# Designing a minibinder against 6-carboxy-5,6,7,8-tetrahydropterin synthase

A lone tryptophan stands out at this site on bacterial 6-carboxy-5,6,7,8-tetrahydropterin synthase, among strands and loops otherwise rich in histidine, serine and charged residues. The binder is a helical miniprotein of 66 residues.

Target sequence: MFRVTVTKSFSAAHALKIGGKCEDLHGHNFKVDVTVEGRKLSPEGLLIDFRDLKKWTVEVLDELDHKYLNELAPFSGDCATSERVARFIFESLAARMKGHAARIAEVTVWESDNARVSYTGETR

Starting binder: SEEAFIEKFVKERMKKYGFDRHDPKDVVGVYAIVFDAYEKYLKKGDEEEFEKDADKKLKEYKKKKR

The two are predicted to dock like this:
Amino acid sequence: MFRVTVTKSFSAAHALKIGGKCEDLHGHNFKVDVTVEGRKLSPEGLLIDFRDLKKWTVEVLDELDHKYLNELAPFSGDCATSERVARFIFESLAARMKGHAARIAEVTVWESDNARVSYTGETR
Amino acid sequence: SEEAFIEKFVKERMKKYGFDRHDPKDVVGVYAIVFDAYEKYLKKGDEEEFEKDADKKLKEYKKKKR
């Protein structure tokens, strides 16, 4: 099994309302690792072209960049958690990759150098 | 830590330039400007250029919001 990872970042703000008490509106520079996996290489020996994966990743992240995430439709206005951000990125890339021999294996979203969330899909 | 530095810098500059920490547009704009300056300058050790670039763009961003 081959795995290819590209890393990109975006800047956005989100707020979490736990118990309805705190409006912790915070900005983050979110670092995102996108991992694709597969067993089959192209005739050129590539699992996937890094340029295509980077392009698709940037296109998805541009939807989030410089946004207040909580107001975006995917996050229902109140719950733009890093978990939901990771899932949104994963599902958006999976849709773009329909028909490709390789598939999205994991999306990791870093809130800080020491804290990250990973999503590997729902299908088991 | 780097994160503590950035949070302190943002907090001080939001106060200095009159940004509202409860306004999502202000928060998004300030963090984006500061992180961009960090990646360009502070990450490379250019602290003076980091502050100069961040302060210039924060002043410009505040004026545009009017």

All structures and binding changes described here come from computation, and none has been measured in a lab. Each design is built on the baseline, meaning the best sequence up to that point, and compared with it. The starting binder has no reliably predicted position on the target.

## The first half of helix 2

Design 1 puts tryptophan in place of the binder's Tyr31, in helix 2, and comes out as probably indistinguishable from the baseline. The substitution gives up a hydroxyl for a larger aromatic surface, but neither version settles on the target, so there are no trustworthy contacts to compare. Tyr31 stays.

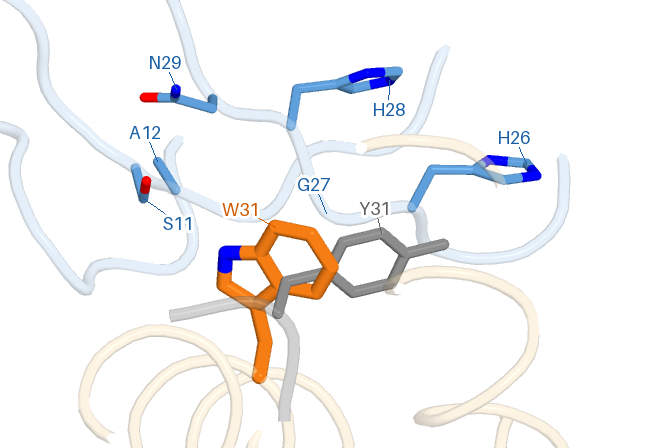
Tryptophan (orange) in place of binder Tyr31 (gray), with target residues in blue, including Ser11, Gly27, His28 and Asn29. Each close-up shows one of several predicted models, with close polar atoms joined by dashes; the text follows the consensus of the predictions, so the two can differ.

Design 2 has glycine in place of Pro24, early in the same helix, and predicted affinity goes down. The binder's placement remains uncertain, so contacts cannot explain the drop. Proline restricts the backbone and often suits the start of a helix, whereas glycine is very flexible, so lost rigidity is one possible cause. The substitution is dropped.

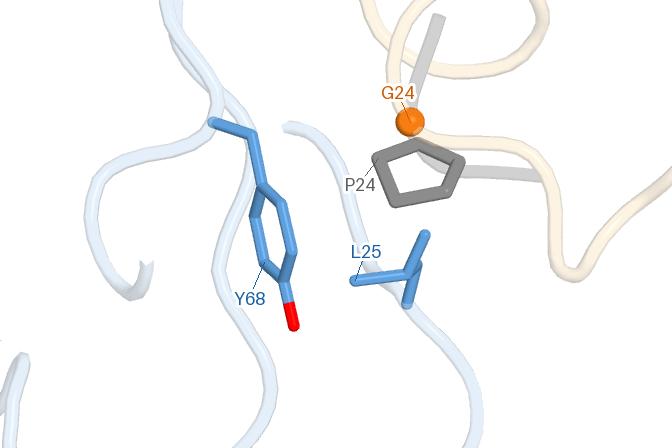
Glycine in place of binder Pro24, shown with target Leu25 and Tyr68.

For design 3, with isoleucine in place of Val27 in helix 2, the computed verdict is inconsequential. Both side chains are hydrophobic and branch next to the backbone, and they differ by only one carbon. The binder still finds no dependable position, and valine is kept.

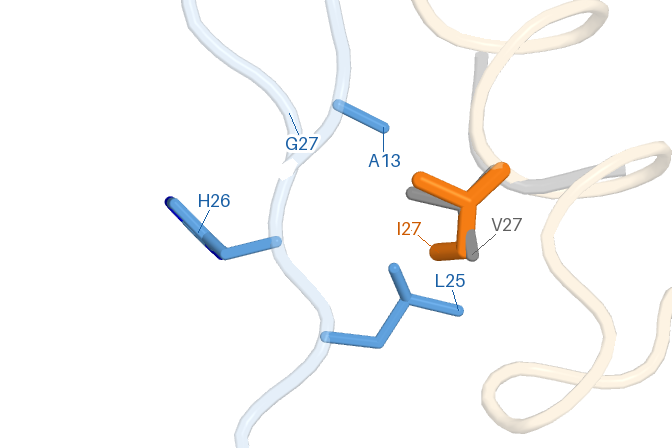
Isoleucine in place of binder Val27, shown with target Ala13, Leu25, His26 and Gly27.

In design 4, serine in place of Tyr31 leaves the binder's predicted hold on the target about as it was. Removing the ring makes no more difference than enlarging it did. With no settled binding mode, these ties say little about what the position would need in a well-defined complex. The baseline is unchanged.

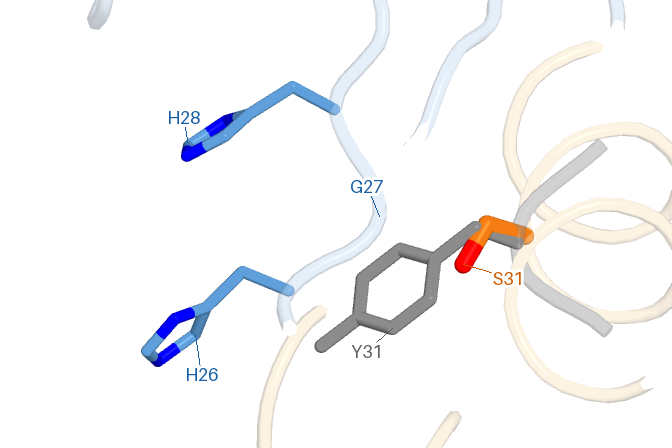
Serine in place of binder Tyr31, shown with target His26, Gly27 and His28.

Design 5 combines glutamate in place of Arg21, in the loop before helix 2, with arginine in place of Pro24, and modelled binding holds. In effect, a positive charge moves three residues along and a negative one takes its old spot. The placement is still unresolved, and neither substitution is kept. Losing the proline evidently does not always bring a net penalty.

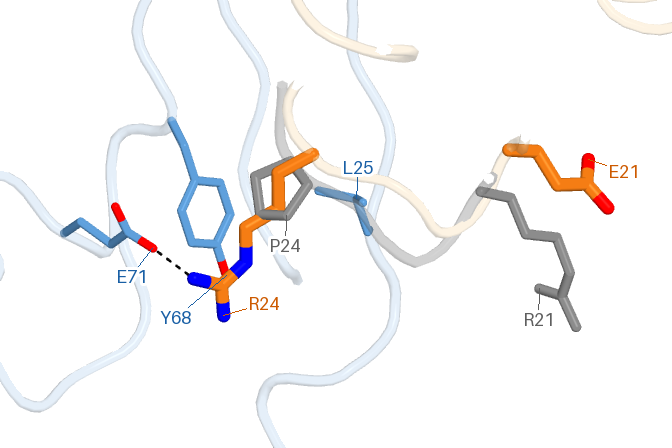
Arginine in place of binder Pro24 and glutamate in place of Arg21, shown with target Leu25, Tyr68 and Glu71.

## The tips of the two helices

Design 6, with valine in place of Glu2 at the start of helix 1, is probably no different from the baseline in the predictions. Trading an acid for a small hydrophobic side chain does nothing to define where the binder sits, and Glu2 remains.

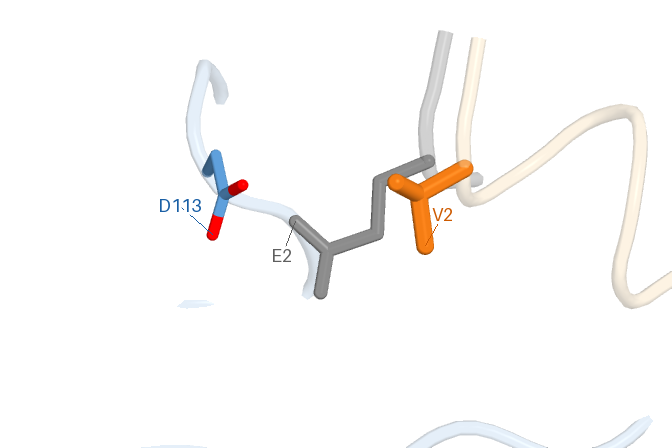
Valine in place of binder Glu2, shown with target Asp113.

Design 7 carries lysine in place of Glu3 in helix 1 and glutamate in place of Pro24 in helix 2, and its predicted affinity falls. One substitution reverses a charge, while the other adds a charge and frees the backbone. Either could be responsible, and there are no reliable contacts to help decide. Both are discarded.

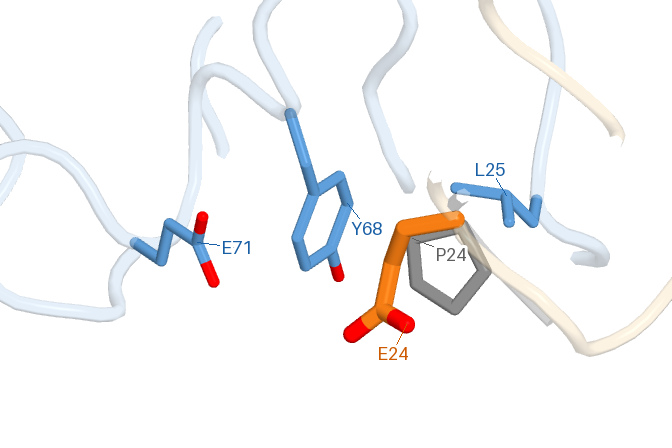
Glutamate in place of binder Pro24, shown with target Leu25, Tyr68 and Glu71.

## The middle of helix 2

Design 8 puts glycine in place of Ala32, and the computed verdict is beneficial. The binder now takes up a well-defined position, in which the backbone of Gly32 hydrogen bonds to His66, in a target loop.

Glycine usually costs a helix some stability, so the gain probably comes from fit. Without alanine's methyl group, the helix may lie close enough for its backbone to reach the histidine. This design becomes the baseline.

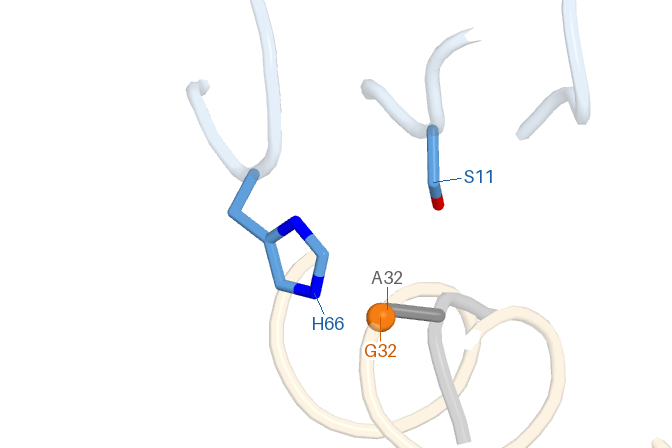
Glycine in place of binder Ala32, shown with target Ser11 and His66.

In design 9, tyrosine in place of Asp36, one turn further along, leaves the predicted hold looser. The aspartate hydrogen bonds to the same target histidine, His66, and with tyrosine the binder no longer has a dependable placement at all. A short carboxylate is a good partner for a histidine ring. Tyrosine carries its polar group much further out, and its bulk may crowd a close approach. Asp36 stays.

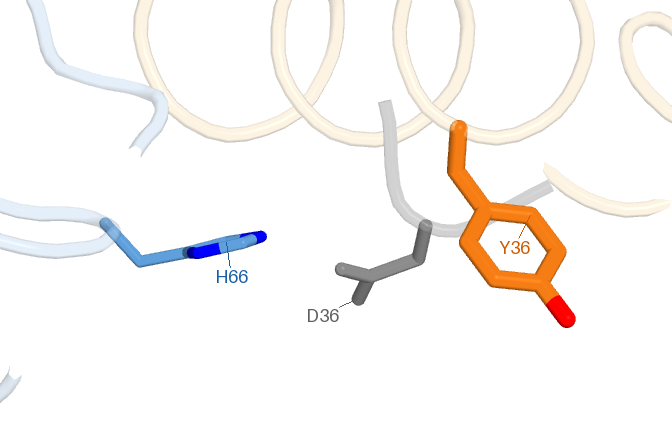
Tyrosine in place of binder Asp36, shown with target His66.

## Helix 1 and the target's strands

With phenylalanine in place of Glu3, design 10 is predicted to bind much better. The glutamate lies against target Ser112 and Asp113 and hydrogen bonds to the backbone of Asp113, but it also brings two negative charges close together. Phenylalanine keeps contact with both residues and extends across target Asn29, Lys31, Trp110 and Glu111. Elsewhere, binder Ser1 gains a hydrogen bond to Asp113, and binder Ile6 meets Asn29.

The likely explanation is that the substitution relieves repulsion and covers more surface. Although the patch looks polar in sequence, the tryptophan ring and the carbon stretches of lysine and glutamate offer plenty for an aromatic ring to rest against. Phe3 joins Gly32 in the baseline.

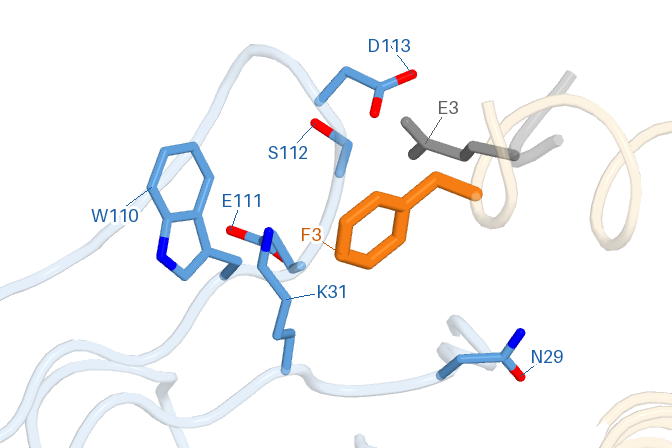
Phenylalanine in place of binder Glu3, shown with target Asn29, Lys31, Trp110, Glu111, Ser112 and Asp113.

## Helix 2 along the strands and the His66 loop

Design 11 pairs tryptophan in place of Tyr31 with glycine in place of Phe35, and is flagged as probably tighter than the baseline in the model. Tyr31 contacts target Gly27 and His28, with a hydrogen bond to the Gly27 backbone and another from its own backbone to Ser11. Tryptophan loses the bond to Gly27, keeps the rest and also reaches Asn29. Phe35 covers target Ser9, Phe10, Ser11 and Asn29, whereas glycine only grazes Ser11.

The surroundings shift too. Binder Ile6 loses its contact with Asn29, binder Gly32 loses a backbone hydrogen bond it has in the baseline to Ser11, and binder Asp36 comes near the like-charged target Asp65.

So much is lost that the contacts alone do not explain the gain. Removing one ring may make room for the other to grow and let the helix settle differently. Tryptophan alone was neutral in design 1, but that binder had no settled position, so neither substitution can take the credit here. Both enter the baseline.

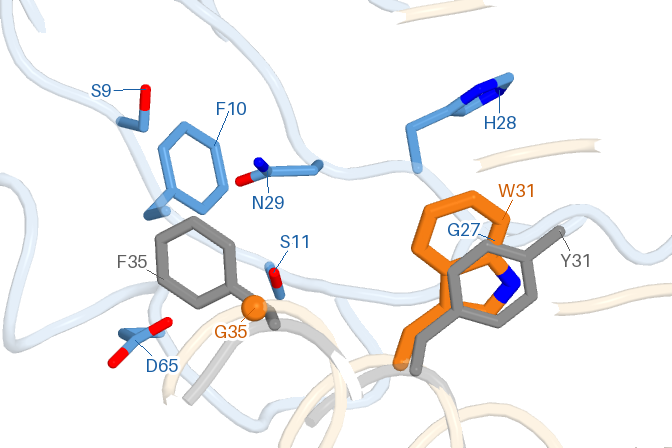
Tryptophan in place of binder Tyr31 and glycine in place of Phe35, shown with target Ser9, Phe10, Ser11, Gly27, His28, Asn29 and Asp65.

Design 12 has leucine in place of Asp36, and predicted affinity drops sharply. Leucine removes the like-charge pairing with target Asp65 and still touches His66, but it cannot hydrogen bond to it. A new hydrogen bond from binder Glu39 to target Ser9 does not make up the difference.

Together with the tyrosine result, this suggests that His66 needs a short polar partner here, and that the bond is worth more than any repulsion from Asp65 costs. Asp36 is retained.

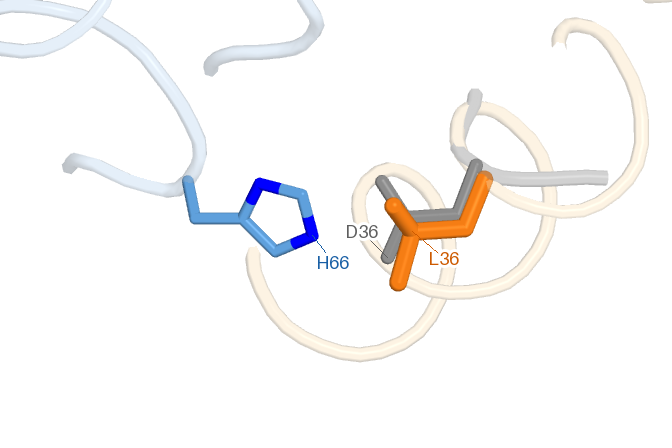
Leucine in place of binder Asp36, shown with target His66.

## The N-terminus and the edges of the interface

For design 13, with alanine in place of Ser1 and tyrosine in place of Phe3, the computed verdict is detrimental. Ser1 hydrogen bonds to target Asp113, which alanine merely brushes. Tyrosine keeps the contacts with target Glu111, Ser112 and Asp113 and adds hydrogen bonds to the backbone of Asn29 and Lys31, but it no longer rests against Trp110 or Lys31. Binder Glu39 again picks up a bond to target Ser9.

The added hydroxyl may draw the ring away from its nonpolar support, or the missing serine bond may be the main cost. This design cannot separate the two, and neither substitution is kept.

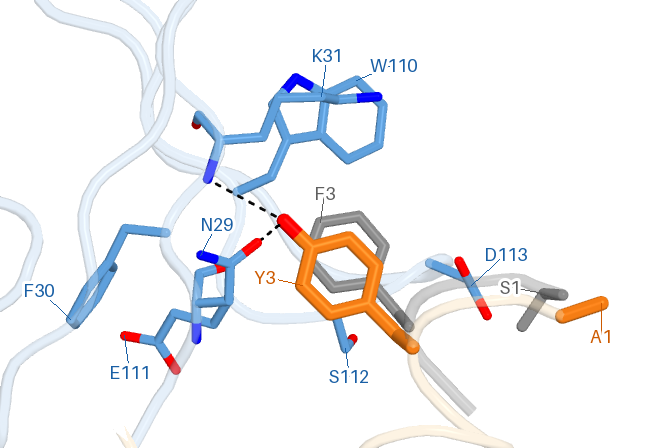
Tyrosine in place of binder Phe3 and alanine in place of Ser1, shown with target Asn29, Lys31, Trp110, Glu111, Ser112 and Asp113.

In design 14, aspartate in place of Glu2 leaves the modelled hold essentially as it was. Neither acid makes a lasting contact with the target, so shortening the side chain has little to disturb. The baseline keeps Glu2.

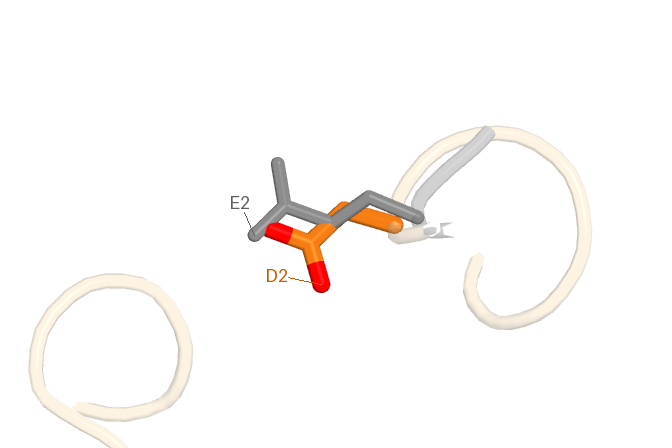
Aspartate in place of binder Glu2, with no target residue close enough to draw.

Design 15 combines aspartate in place of Glu2 with valine in place of Lys40 in helix 2, and predicted binding holds. Neither position engages the target consistently, before or after. Since the aspartate is neutral alone, the lysine's charge also appears to matter little. The baseline stands.

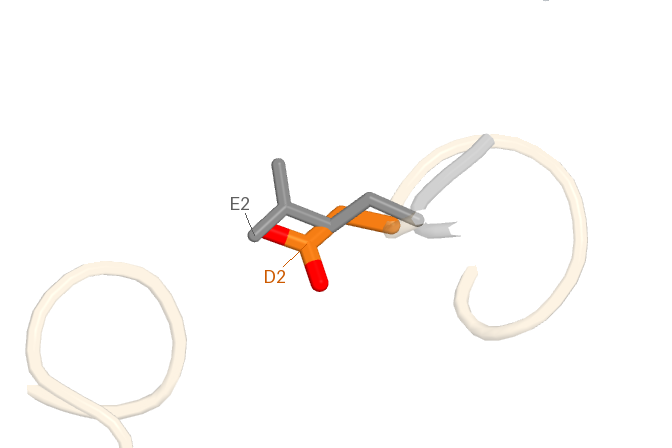
Aspartate in place of binder Glu2, which has no target residue near enough to be shown.

Design 16 has glycine in place of Ala4 in helix 1 and valine in place of Pro24, and in the prediction it is probably level with the baseline. Position 4 only skims target Asp113 either way. Valine sits against target Leu25 and Tyr68 just as proline does, which fits their similar size and nonpolar character. Neither substitution is carried forward.

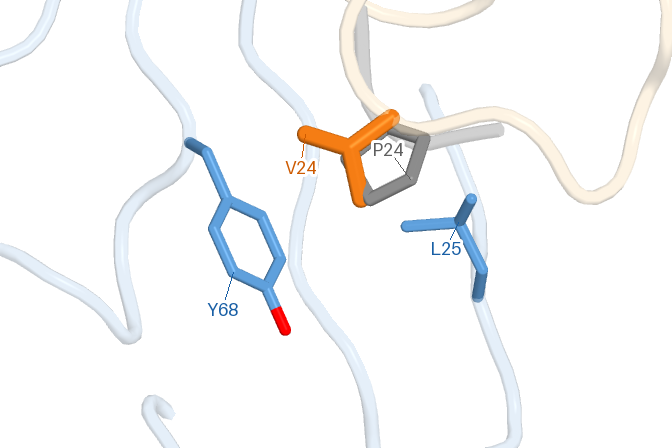
Valine in place of binder Pro24, shown with target Leu25 and Tyr68.

## What this target wants from a binder

The best design overall is design 11, which differs from the start by Phe3, Trp31, Gly32 and Gly35. It is predicted to bind far better than the starting sequence and has a confidently modelled interface, though whether it really binds is unknown.

Final binder: SEFAFIEKFVKERMKKYGFDRHDPKDVVGVWGIVGDAYEKYLKKGDEEEFEKDADKKLKEYKKKKR

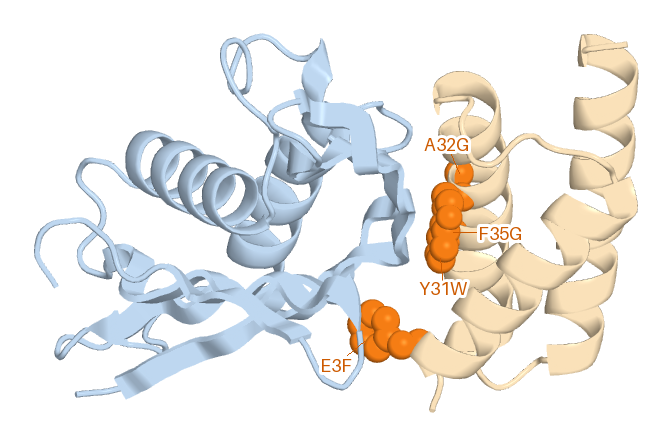
The whole final complex, with the target in pale blue, the binder in pale orange and the side chains that differ from the start as orange spheres.

At the binder's N-terminus, the predictions favor phenylalanine at position 3, lying across target Lys31, Trp110, Glu111, Ser112 and Asp113, with Ser1 hydrogen bonding to Asp113. At the target's His66, they favor two partners: the backbone of a glycine at position 32 and the side chain of an aspartate at position 36. Between these patches, they favor tryptophan at position 31, against target Gly27, His28 and Asn29, with glycine at position 35, a preference shown only for the pair.

Compact nonpolar residues complete the modelled interface. Binder Pro24 meets target Leu25 and Tyr68, Val27 meets Ala13 and Leu25, and Val28 meets His66, Lys67 and Tyr68. The evidence for their exact identities is thinner, and Val28 is never varied. Positions 2 and 40 appear tolerant of the substitutions tried.

The predictions argue against an acid at position 3 beside target Asp113, against even alanine's methyl at position 32, and against tyrosine at position 3 combined with alanine at position 1. Glycine at position 24 is also disfavored, at least in the starting sequence. Above all, they disfavor trading Asp36 for a larger, more hydrophobic residue that gives up the hydrogen bond to His66, even when that removes a like charge near Asp65.